Mutating a minibinder against the Death on curing protein

The target was the Death on curing protein from Bacillales, possibly a single domain of it.

Target sequence: MDQRLVDIYVNWQVRLDEDEWYFAKAFEAITNGLSAEEAFNYIPNAVRMILLLQDDFLIWNTLYFLIRLYSIIR

Starting binder sequence: SKKRSEEKEELIRKVVDILADLAENSPFSSDVLEILLKFLEKLLKKSSDEDIREIIRRVIAFVRKEIIEREEQ

This is the structural model for those sequences.
């Protein structure tokens, strides 16, 4: 699994408390500049992460990341 | 409330549509399709809208069929 994605969830509560835009910025750092092919190849990483997450707030935020990847593919 | 619940169901539906499109039109291996299947099952558990749940069940059935067909070839 891509470590950049895993790192988003490390100490996320503290990071979000410091910056209300934390998740938007963190996911954008991954998606910014991706080609359609790169975004497609990232889909399994995003899905694997969602399967590991137990916190609904984290799951819902990560669904938006998946949608963003798809928008780059299409 | 009702609006937040409807927003969550619409998000689930959008994601399910995305997964269906990717499963149908992409050269995913059977291993990746298995992961998509587990994710669809997770989404089914989170949805309480019966119309959306039925859509998810149909996509699950489609993905299972694709896994079998790709393993047979």

All structures and binding effects described here were computed, and none was measured.

The first mutant of the starting binder was I12F/I18T. In the binder's first helix, Ile12 lay against target Trp60, and Ile18 against target Ile67 and Tyr70. Predicted affinity was far lower, and the complex could not be modelled reliably. A bulky ring may have crowded Trp60, or polar threonine may have suited its nonpolar neighbours poorly. The starting design remained the parent.

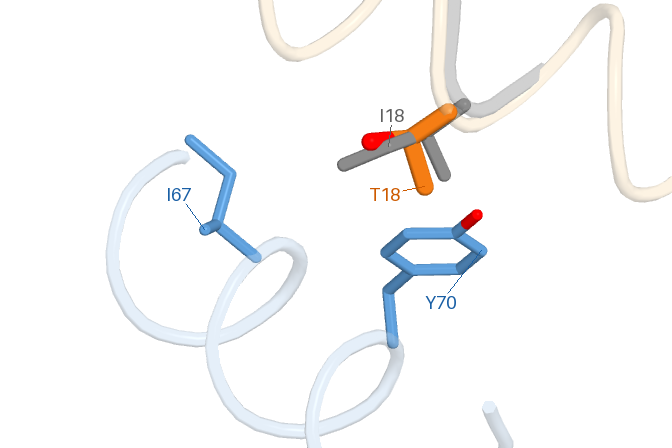
I18T beside target Ile67 and Tyr70, with the old side chain in gray, the new one in orange and target residues in blue. In every panel, a dashed line is a polar contact in that particular model; only those that persist from model to model count as bonds in the text.

F28Y/K38Q changed the binder's loop residue Phe28, which touched target Phe40, and Lys38 in its second helix, which touched target Leu51. This mutant had higher predicted affinity and became the parent. Tyr28 kept the Phe40 contact, hydrogen bonded to that residue's backbone and reached target Ile43 and Pro44, while Gln38 stayed on Leu51. The tyrosine's broader contact may have helped, but its effect could not be separated from that of removing the lysine's charge.

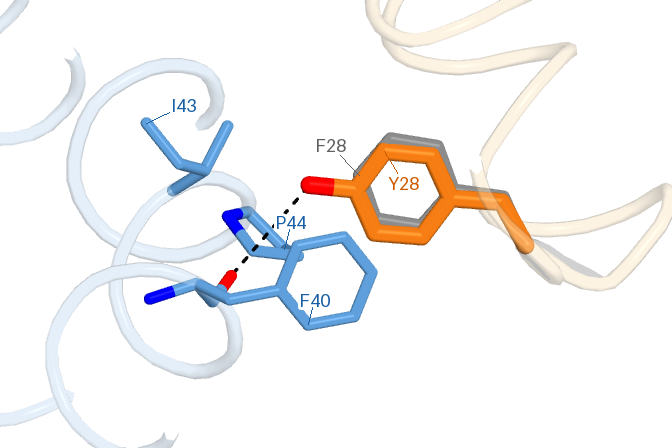
F28Y with target Phe40, Ile43 and Pro44.

D21L/L36I replaced binder Asp21, which rested on target Tyr70 and hydrogen bonded to it, and binder Leu36, which met target Val47. Predicted affinity was lower, so the parent was kept. Leu21 and Ile36 only grazed those partners, although binder Leu22 gained contact with target Phe40. Leucine cannot supply the aspartate's hydrogen bond, and isoleucine branches closer to the backbone than leucine does, so either mutation could have loosened the fit.

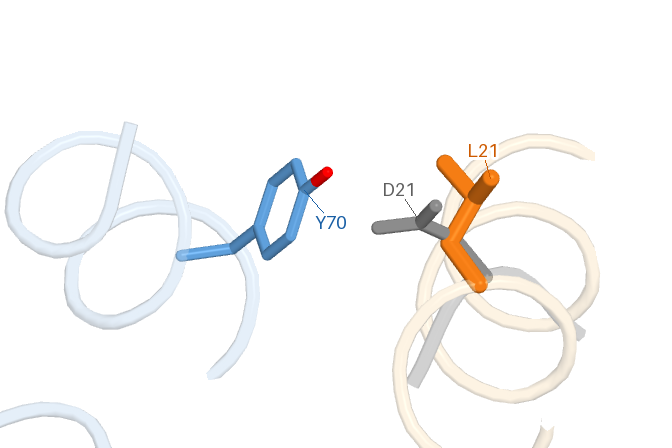
D21L with target Tyr70.

In I35L/L36F, both mutations fell in the binder's second helix, where Ile35 touched target Val47 and Arg48 and Leu36 also touched Val47. The result was higher predicted affinity, and both were carried forward. Leu35 kept only the Arg48 contact, while Phe36 spanned target Ile43 and Val47. The larger ring plausibly covered this nonpolar patch more fully, though neither mutation was tested alone.

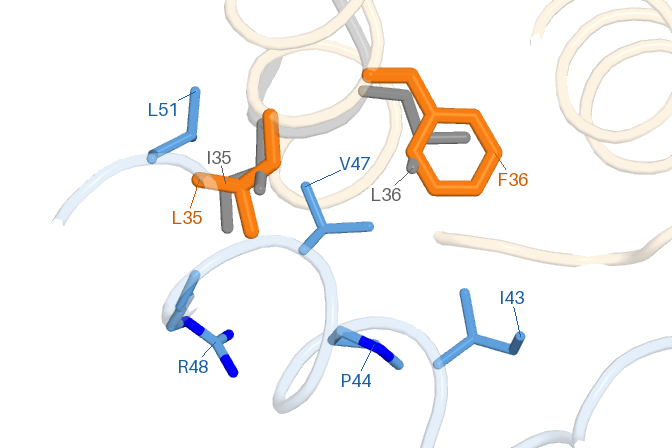
I35L/L36F with target Ile43, Pro44, Val47, Arg48 and Leu51.

V15A/L22Y altered the binder's first helix at Val15, which sat on target Leu63 and Ile67, and Leu22, which sat on target Ile43 and Tyr70. Predicted affinity came out far lower than the parent's. Ala15 merely brushed target Leu63 and Leu66, whereas Tyr22 kept the leucine's partners and added target Phe40 and Ile73. Binder Leu11 and Leu35 also gained contacts, but binder Asp21 no longer lay against Tyr70, nor binder Tyr28 against Ile43. Alanine may have left a cavity, or tyrosine may have displaced its neighbours. New contacts did not guarantee a better fit.

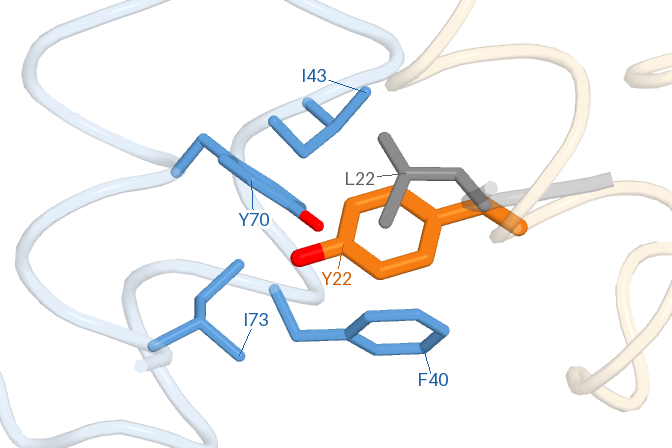
L22Y with target Phe40, Ile43, Tyr70 and Ile73.

E54A/E69A removed the charges of Glu54 and Glu69 in the binder's third helix, neither of which touched the target consistently. Predicted affinity was essentially unchanged, and the parent stayed. The alanines made no lasting contact either, which probably explains why the mutations mattered so little.

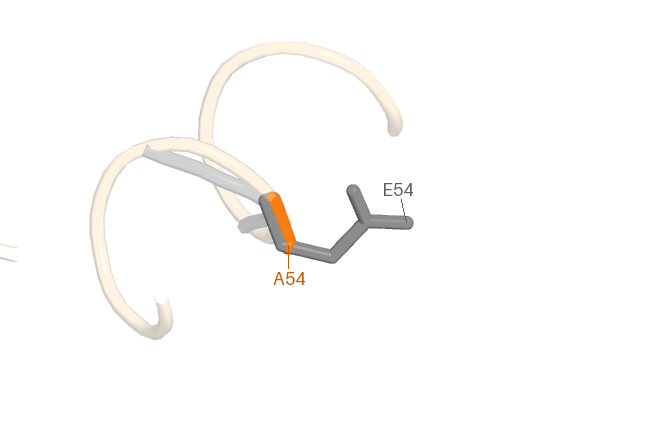
E54A, with no target residue near enough to draw.

D17S/E72N exchanged binder Asp17 in the first helix and Glu72 in the third, both without a regular target partner, for neutral polar residues. The mutant roughly matched the parent in predicted affinity and was not kept. Ser17 and Asn72 also stayed out of the interface, suggesting that these charges contributed little.

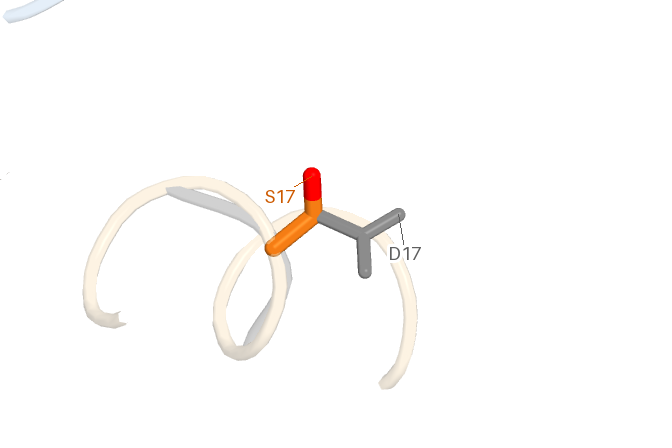
D17S, with no target residue close enough to show.

K8A/E66A shortened binder Lys8, which leaned on target Trp60 from the first helix, and binder Glu66, which had no stable target contact from the third. Predicted affinity was about the same, and neither mutation was retained. Ala8 still touched Trp60 and Ala66 remained unengaged, while binder Lys46 lost its contact with target Ile59. The length and charge of Lys8 appeared dispensable.

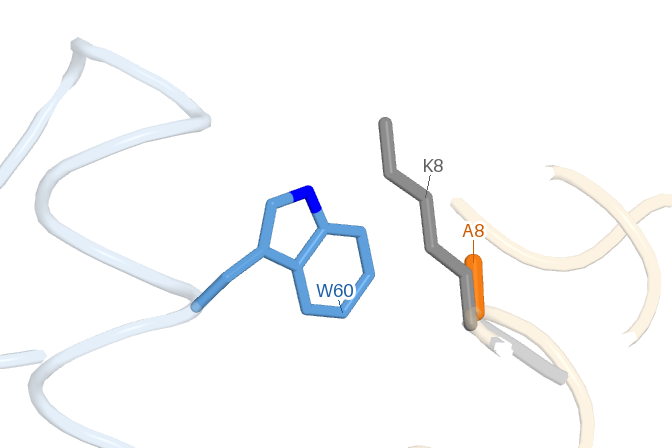
K8A with target Trp60.

I18V/F39L trimmed binder Ile18, which met target Ile67 and Tyr70, and Phe39 of the binder's second helix, which nestled among target Val47, Ile50, Leu63 and Leu66. There was no appreciable change in predicted affinity, and the parent stood. Val18 retained only Tyr70, and Leu39 only Val47 and Ile50. Smaller nonpolar side chains apparently sufficed, although the contacts did not explain why the losses cost so little.

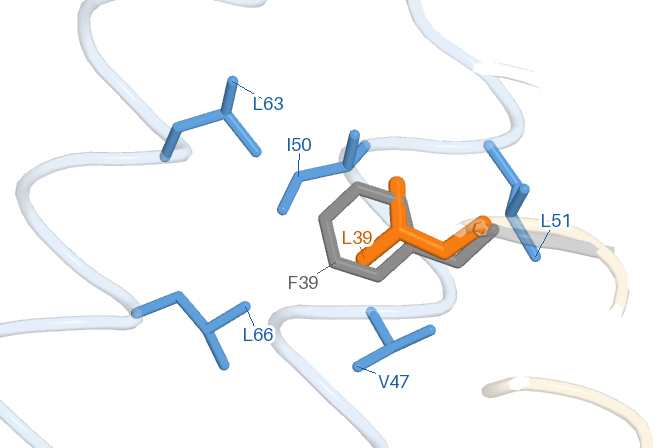
F39L with target Val47, Ile50, Leu51, Leu63 and Leu66.

F39L/S47A combined the same replacement in that nonpolar pocket with a mutation of Ser47, a binder loop residue without a steady target partner. Predicted affinity again held level, and the mutant was set aside. Leu39 touched target Val47 and Ile50, and Ala47 found no partner. Binder Leu43 now reached target Leu63, perhaps making up for part of the missing ring.

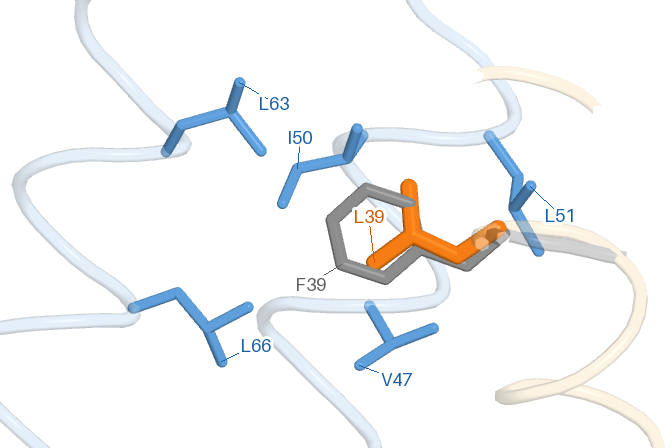
F39L among target Val47, Ile50, Leu51, Leu63 and Leu66.

E9N/P27R changed Glu9 in the binder's first helix, which did not regularly meet the target, and Pro27 in its loop, which touched target Phe40. Predicted affinity was similar to that of the parent, which was kept. Asn9 stayed unengaged and Arg27 maintained the Phe40 contact, while binder Lys46 slipped off target Ile59. The loop did not seem to need proline's rigidity.

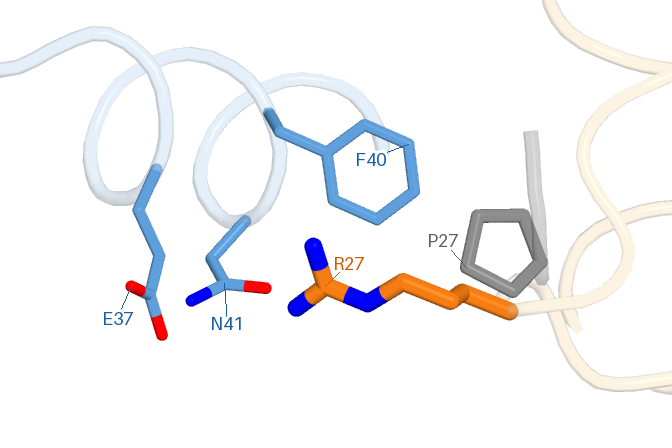
P27R with target Glu37, Phe40 and Asn41.

Q38I/F39L replaced binder Gln38, on target Leu51, and binder Phe39, on target Val47, Ile50, Leu63 and Leu66. Predicted affinity scarcely moved, leaving the parent in place. Both new side chains touched Leu51, and Leu39 also kept Val47 and Ile50. Binder Lys42 lost its hydrogen bonds to the backbone of target Ile50 and Leu53, along with its contact with target Ile59. Added nonpolar contact around Leu51 may have offset these losses.

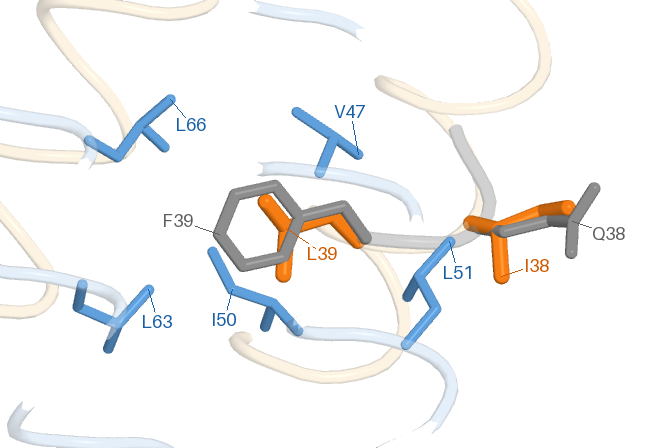
Q38I/F39L with target Val47, Ile50, Leu51, Leu63 and Leu66.

V32W/K46V affected the binder's second helix, where Val32 touched target Pro44, and Lys46 formed a salt bridge with target Asp56 while lying along target Ile59 and Trp60. Far lower predicted affinity followed. Trp32 still met Pro44, but Val46 had no persistent target contact. Valine was probably too short to reach the lysine's partners, although the bulk of tryptophan could also have been responsible.

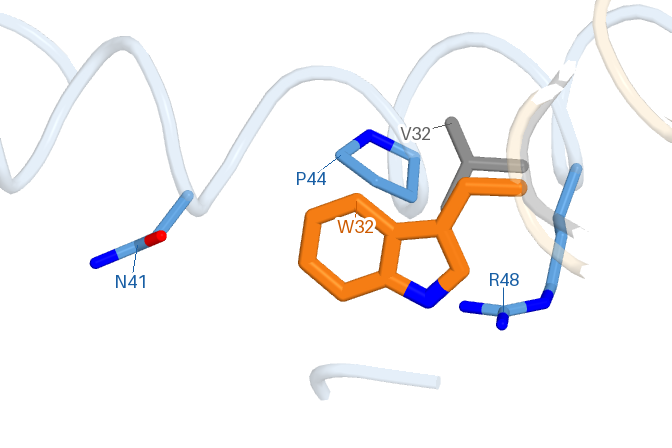
V32W with target Asn41, Pro44 and Arg48.

L11M/Y28K changed Leu11 in the binder's first helix, which contacted target Trp60, Leu63 and Tyr64, and binder Tyr28, which covered target Phe40, Ile43 and Pro44 and bonded to the Phe40 backbone. The mutant's predicted affinity was much lower. Met11 kept the leucine's partners and added target Ile67. Lys28 preserved the Phe40 contact and hydrogen bond but lost Ile43 and Pro44. Nearby, binder Pro27 left Phe40 as binder Leu22 reached it. A charge beside this nonpolar patch may have been costly, as may methionine's greater flexibility.

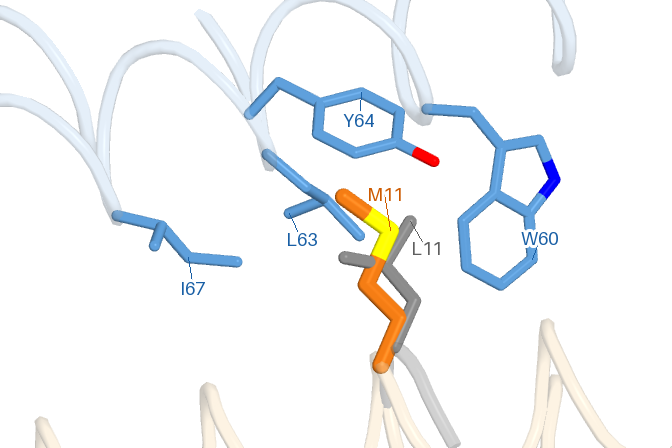
L11M with target Trp60, Leu63, Tyr64 and Ile67.

L11Q/F39P replaced binder Leu11, on target Trp60, Leu63 and Tyr64, and binder Phe39, on target Val47, Ile50, Leu63 and Leu66. Predicted affinity was far lower, and no dependable arrangement of the complex emerged. Proline tends to disrupt helices, and glutamine would bring a polar amide to a nonpolar surface, so either was a plausible cause.

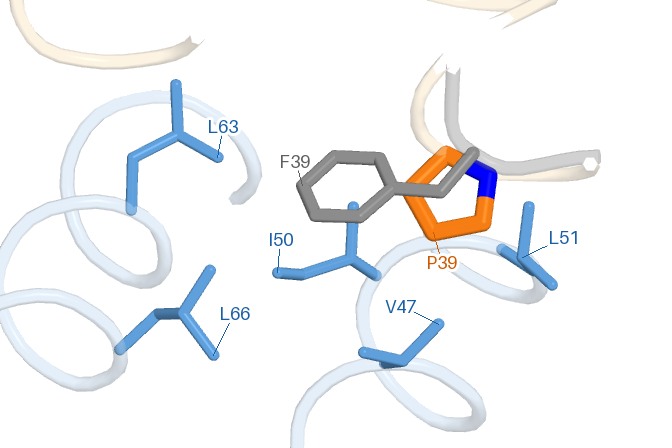
F39P, with the mutant laid onto the parent's pose beside target Val47, Ile50, Leu51, Leu63 and Leu66.

Y28V/K46F exchanged binder Tyr28, with its backbone hydrogen bond and contacts around target Phe40, and binder Lys46, which paired with target Asp56 and touched target Ile59 and Trp60. Predicted affinity was comparable to the parent's, and the mutant was not adopted. Val28 touched only Phe40, while Phe46 kept Ile59 and Trp60 without the salt bridge. Binder Leu22 reached Phe40 and binder Ser26 hydrogen bonded to target Arg74, but binder Lys42 lost its bond to target Ile50. Neither the tyrosine's hydrogen bond nor the salt bridge seemed essential, though gains and losses may have cancelled.

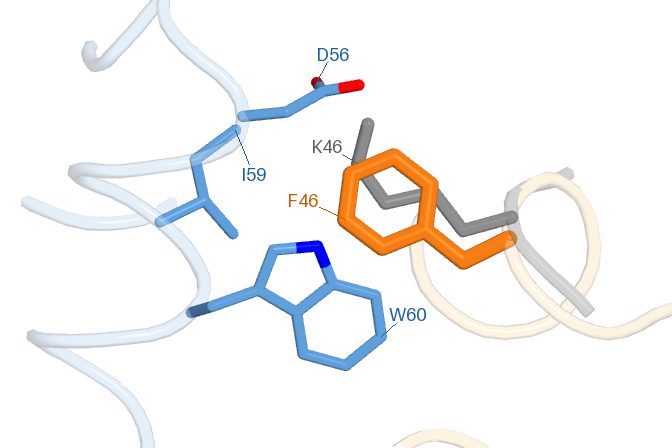
K46F with target Asp56, Ile59 and Trp60.

The best design overall carried F28Y/I35L/L36F/K38Q, with higher predicted affinity than the starting binder and a confidently modelled interface.

Final binder sequence: SKKRSEEKEELIRKVVDILADLAENSPYSSDVLELFLQFLEKLLKKSSDEDIREIIRRVIAFVRKEIIEREEQ

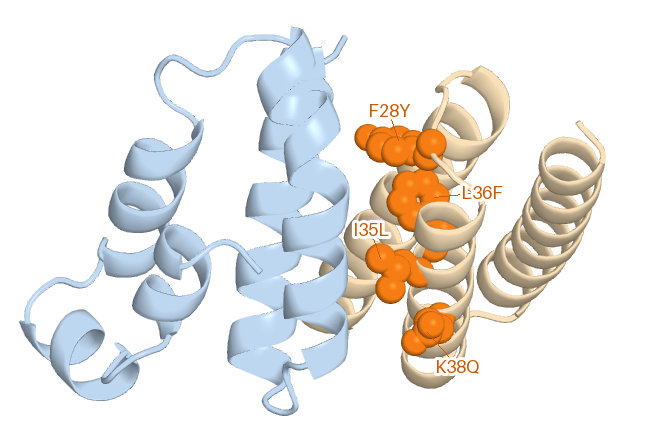
The whole final complex, with the target in pale blue, the binder in pale orange and side chains that differ from the start as orange spheres.

Against this target, the predictions favoured a largely nonpolar face built from two helices and their connecting loop. In the first helix, binder Leu11, Ile12, Val15, Ile18 and Leu22 covered the target surface from Trp60 to Tyr70, with binder Asp21 bonding to target Tyr70 and Arg74. At binder position 28, beside target Phe40, an uncharged residue was favoured, with tyrosine in the best design. The second helix did best with Leu35 and Phe36 together and accepted phenylalanine or leucine at 39. Its Lys42 bonded to the target backbone, and its position 46 tolerated lysine or phenylalanine, both long enough to reach target Ile59 and Trp60.

Mutations away from this face made little predicted difference. Because mutations came in pairs, the warnings are tentative, but the predictions argued against polar residues at binder positions 11 and 18, methionine at 11, large rings at 12, 22 and 32, short side chains at 15 and 46, leucine at 21, lysine at 28, isoleucine at 36 and proline at 39.